Client: The target is the uncharacterized protein MG029 homolog from Mycoplasma pneumoniae: MKKLLVIVYPDMNDVEYTNTMVVFGFVKELQTVIYHPNLSTVKGSNGVTLVNQITSKVNLEEFDGVFIPGGMGATKVLDHDQQLLDTIRYFKDHDKYVFAICDTPNVL

The starting nanobody, numbered sequentially along its chain, is: EVQLLESGGGLVQPGGSLRLSCAASGFTFSSDYMYWVRQAPGKGPEWVSTISYDGSYTYYADSVKGRFTISRDNSKNTLYLQMNSLRAEDTAVYYCAKLDVPEGGRTFAYRGQGTLVTVSS

Predicted starting complex, target first:
């Protein structure tokens, strides 16, 4: 059983996010956890709003990797959020999986 | 209990067309995004298409753009995939799916049994 931390943030490509999440749901040995340390509501670039789906506290050691959706919000929001960047750095520094997806809906 | 039932698959020649249907029950169909995902023999699942709650937004994988059309009829709780200009590489089991995210941020995908589409000359 692999655990994947899914980082969400404002103005992310929410269509890419949801398309990827449905494919992850087809993978039997994969669990995903939706995460933002400070926000309980996230609105993506196409208006998809996540409410009551976001976990704000996690133990990073429990996760095998991280998934970061792409989108126009990456340069404006993600690049300036040090707490999220530190979270991503943890996975890189511990040689865990890091999945970053460009702004396209073709994900596998 | 969520139930999704795909139908309309079959054998078709390259260049042909098929229309898939998915009958949905056990949830508020008009409140969920719906998805088509396909799985070719010996390959992993591949996202095909997404449709918003009311059908106002549709999205397609690059491999199917211009050939496939997703639609829904919320009065009949039915999802559709119109597949035109079919190619051998479209051969797969096609699943309709919905995403559910219970409290605690874990995700879960519901899917049907699938319907087989075979494109062969």

Consultant: Every structure and outcome here is computed rather than measured in an assay.

Client: Is binding to the target worse or better with Y57->R/A109->V?

Consultant: Better, as predicted, and this mutant becomes the running best. In CDR2, Y57 has no stable partner, whereas arginine hydrogen-bonds to the backbone of target N46. In CDR3, A109 touches target G25 and F26, and the larger valine also reaches V22 on that helix. Since the replacements come together, neither gets the credit alone.

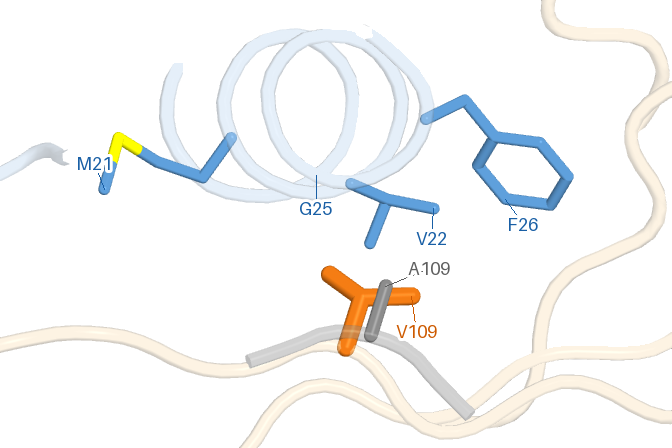
A109->V beside target M21, V22, G25 and F26, with the old side chain gray, the new one orange and target residues blue. Throughout, dashed lines are the polar contacts of just the one model drawn; only those that persist from model to model count as bonds in the text.

Client: Does T107->V render the binder less effective at binding the target?

Consultant: No; it is modelled as equally effective, so threonine stays. This CDR3 position keeps touching target M21 and I34 but loses its hydrogen bonds to target T32, suggesting those bonds are dispensable.

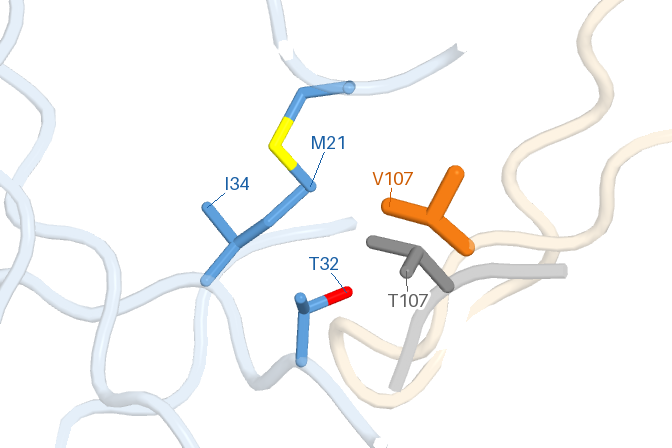
T107->V beside target M21, T32 and I34.

Client: Does P102->E reduce the binder's affinity?

Consultant: No, predicted affinity increases, and E102 joins the running best. Neither residue makes a lasting target contact from this CDR3 position, so the contacts don't explain the gain. Removing proline's backbone constraint or adding a negative charge might matter.

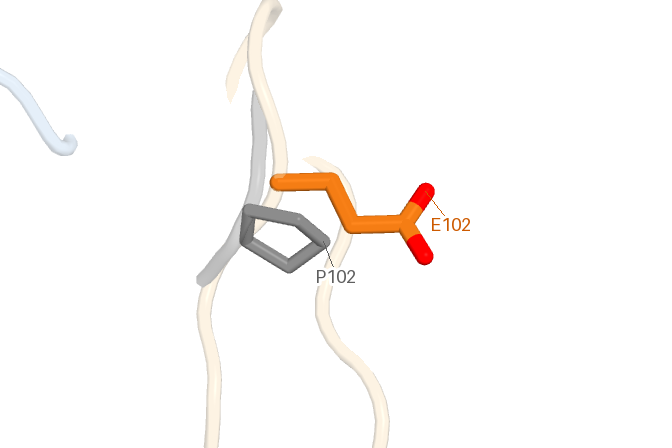
P102->E, with no target residue close enough to be drawn.

Client: Does the V101->T mutant lose affinity?

Consultant: No, computed affinity is preserved, and the running best stands. Threonine is shaped like valine and rests against the same target residues, I34 and Q53, from CDR3. Elsewhere, hydrogen bonds to target N19 and N46 give way to others with the backbone of target G47 and V48.

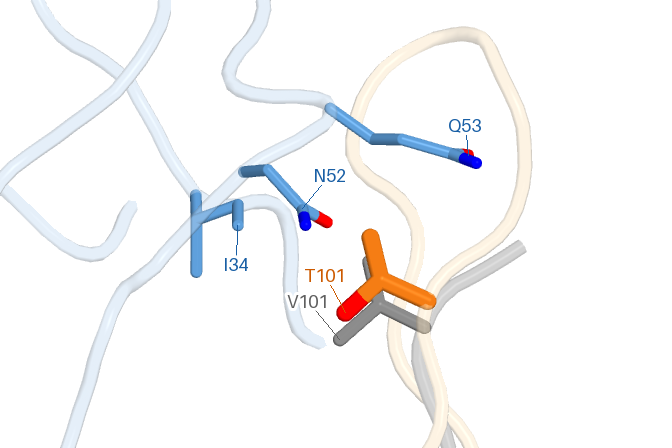
V101->T beside target I34, N52 and Q53.

Client: Is binding worse or better with G105->Y?

Consultant: Slightly worse in the prediction, so CDR3 keeps its glycine. Tyrosine retains the backbone hydrogen bond with target I34 and adds contact with target Q53, I54 and T55. However, binder V101 leaves target I34, and binder T107 loses its backbone pairing with target T32. The bulky ring may unsettle the loop.

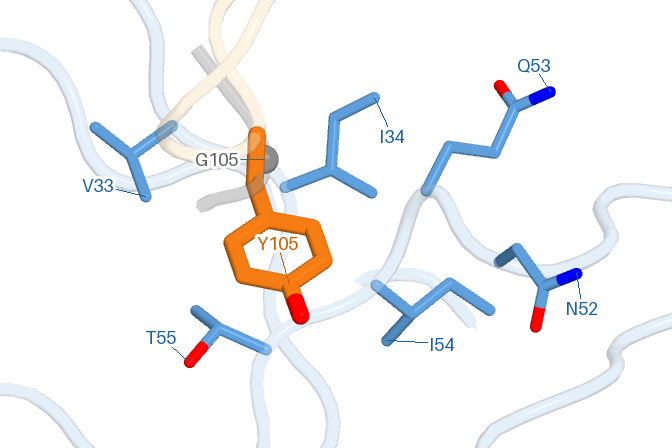
G105->Y beside target I34, Q53, I54 and T55.

Client: Does V109->N make the binder less effective?

Consultant: Yes, it is predicted to bind less effectively, and valine stays. Asparagine still meets target G25 and F26, but trades packing against target V22 for a hydrogen bond to its backbone. That bond probably doesn't repay the cost of placing a polar amide on a hydrophobic patch.

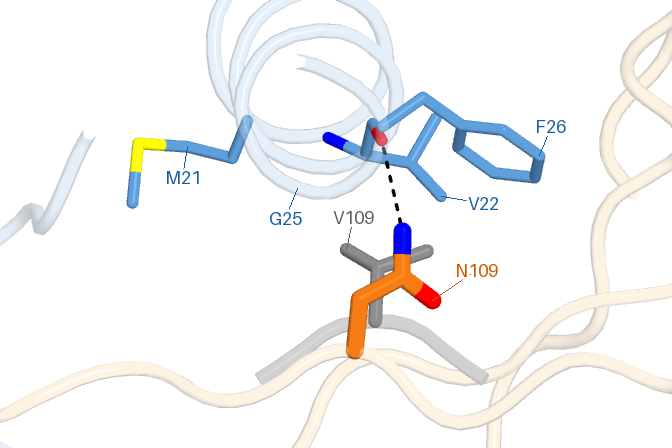
V109->N beside target M21, V22, G25 and F26.

Client: Does T107->V/V109->A reduce affinity?

Consultant: No, modelled affinity seems steady, and neither replacement is kept. Binder V107 holds target M21 and the backbone pairing with T32 but lets go of I34, while alanine no longer reaches target V22. Binder V37 and L99 now touch that valine, which may compensate.

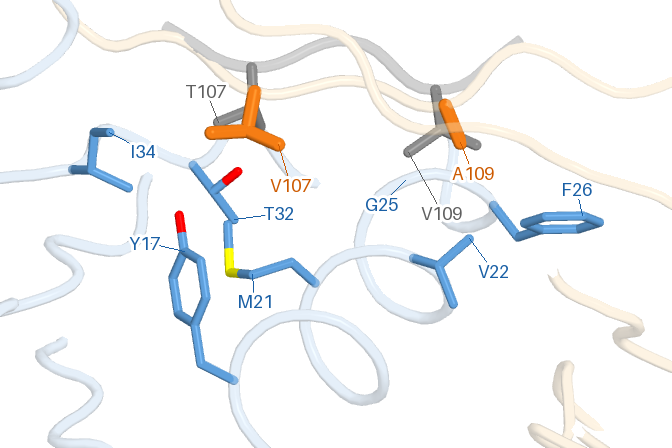
T107->V/V109->A beside target M21, V22, G25, F26, T32 and I34.

Client: Does the mutant with V109->A alone lose affinity?

Consultant: Probably, according to the prediction, so V109 remains. Here alanine touches target V22, G25 and F26 just as valine does, and new contacts appear elsewhere with target N106 and V107. The contacts therefore don't explain a loss. Alanine may fill the patch less fully, though the neutral result alongside T107->V leaves that uncertain.

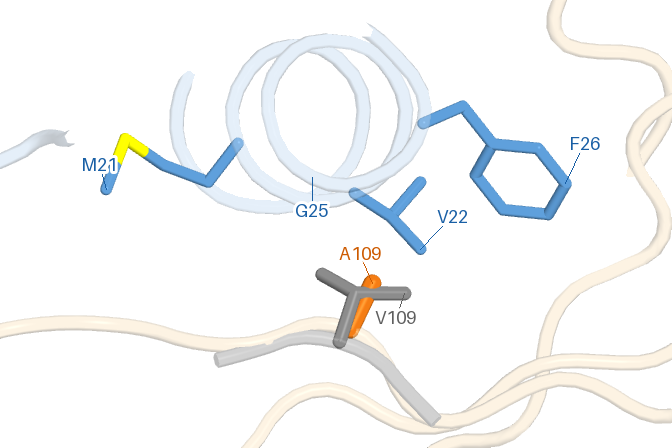
V109->A beside target M21, V22, G25 and F26.

Client: Is binding worse or better with Y59->V?

Consultant: Neither; predicted binding is about unchanged, and tyrosine stays. Both side chains lie against target V15 from CDR2, so a small hydrophobic group seems to serve as well as the ring.

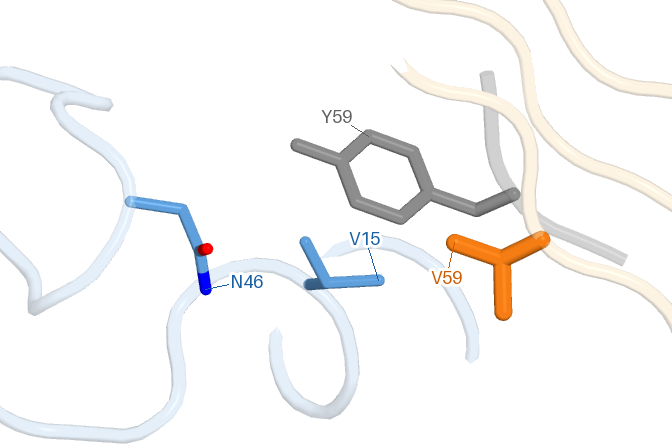
Y59->V beside target V15 and N46.

Client: Does Y35->M render the binder less effective?

Consultant: No, it is expected to bind more effectively, and M35 enters the running best. Like tyrosine, this CDR1 methionine contacts target T18 and V22. Around it, binder Y33 gains target T18 and T49, and binder V37 gains target V22, while binder W47 and T50 lose their hydrogen bonds to target N19. A flexible nonpolar chain may let its neighbours settle against the helix, outweighing the lost bonds.

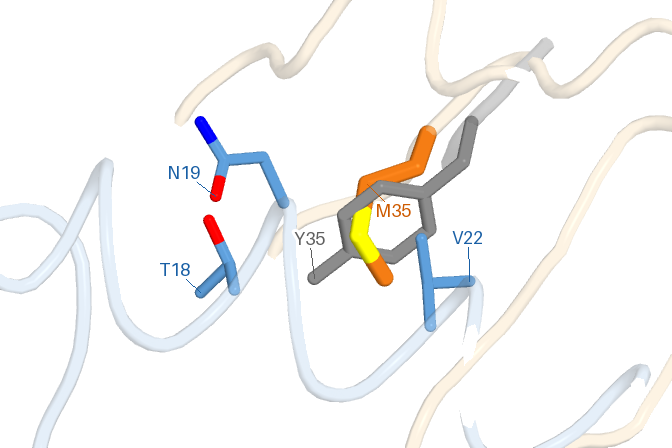
Y35->M beside target T18, N19 and V22.

Client: Does S52->M/V109->L reduce affinity?

Consultant: No, computed affinity seems steady, leaving the running best as it is. In CDR2, methionine reaches target V48 where serine has no regular partner, but binder Y59 loses its own contact there. Leucine covers target V22, G25 and F26 as valine does. Both appear tolerated, although opposing effects could cancel.

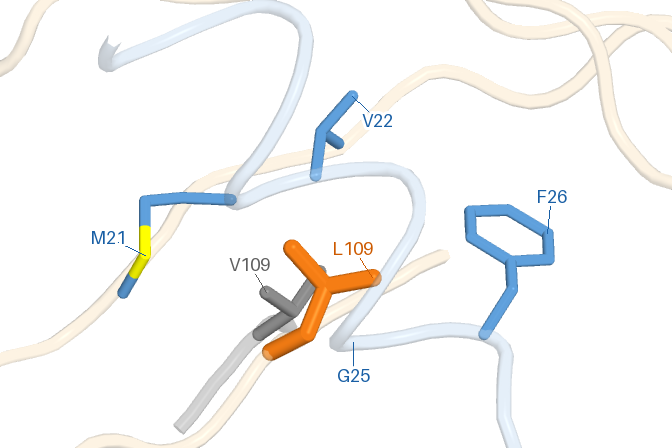
V109->L beside target M21, V22, G25 and F26.

Client: Does the V101->T/T107->V mutant lose affinity?

Consultant: No, predicted affinity is preserved, and the pair is not carried forward. Binder T101 keeps target I34 but drops Q53. Binder V107 keeps target M21 and I34 and still bonds to T32 through its backbone, again suggesting that the hydroxyl at 107 is optional.

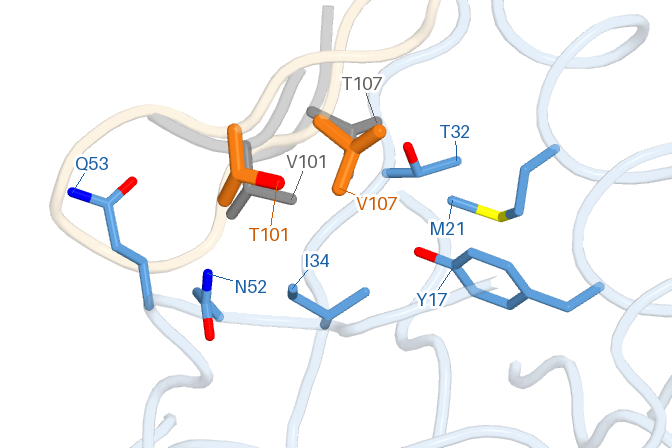
V101->T/T107->V beside target M21, T32, I34 and Q53.

Client: Is binding worse or better with the reversion R57->Y?

Consultant: Neither, as modelled, so arginine stays. Tyrosine gives up the hydrogen bond to the backbone of target N46 but leans on that residue and still touches target V48. This hints that A109->V supplies the gain in the first mutant, although the surrounding sequence now differs.

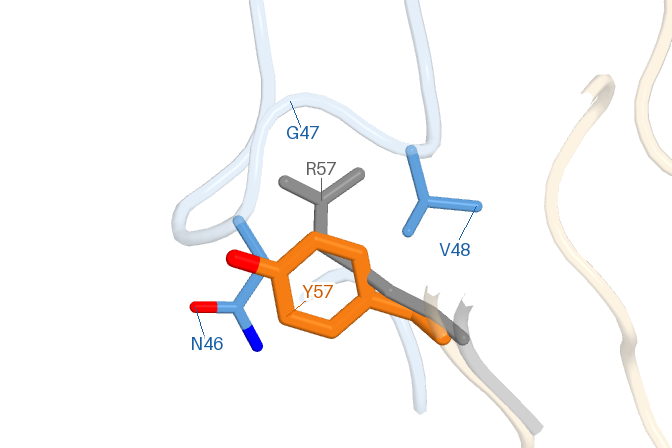
R57->Y beside target N46, G47 and V48.

Client: Does V101->I make the binder less effective?

Consultant: No; it is predicted to be equally effective, and valine is retained. Isoleucine meets the same target residues, I34 and Q53, so its extra carbon apparently adds little.

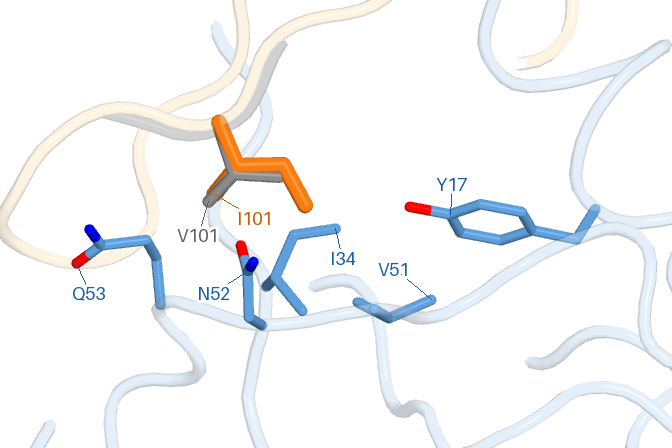
V101->I beside target Y17, I34, V51, N52 and Q53.

Client: Which design comes out best overall?

Consultant: The one carrying Y35->M/Y57->R/P102->E/A109->V. It is predicted to bind far better than the start, with a confidently modelled interface: EVQLLESGGGLVQPGGSLRLSCAASGFTFSSDYMMWVRQAPGKGPEWVSTISYDGSRTYYADSVKGRFTISRDNSKNTLYLQMNSLRAEDTAVYYCAKLDVEEGGRTFVYRGQGTLVTVSS

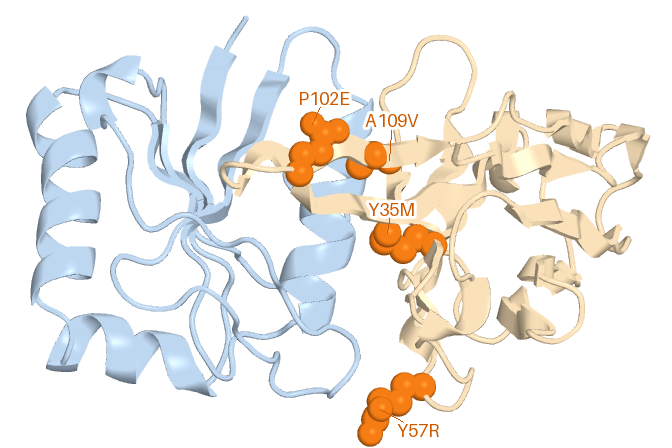
The whole final complex, with the target pale blue, the binder pale orange and side chains that differ from the start as orange spheres.

Client: What does this target want from a binder?

Consultant: The predictions favor nonpolar cover for the target helix bearing T18, M21, V22, G25 and F26. On the binder, that means methionine over tyrosine at 35 and valine, or perhaps leucine, at 109. Binder L99 and framework residues V37, P45, W47, Y95 and R111 also line this helix, though their roles are untested.

Along the target strand at T32 and I34, the predictions favor backbone pairing from binder 105 and 107, with glycine over tyrosine at 105 and either threonine or valine at 107. They also prefer glutamate to proline at binder 102, despite its lack of contacts. Other binder positions are permissive: arginine or tyrosine at 57, tyrosine or valine at 59, and valine, threonine or isoleucine at 101.

They argue against asparagine at 109, probably against alanine there, and mildly against tyrosine's bulk at 105. An added contact or hydrogen bond is not enough by itself to improve predicted binding.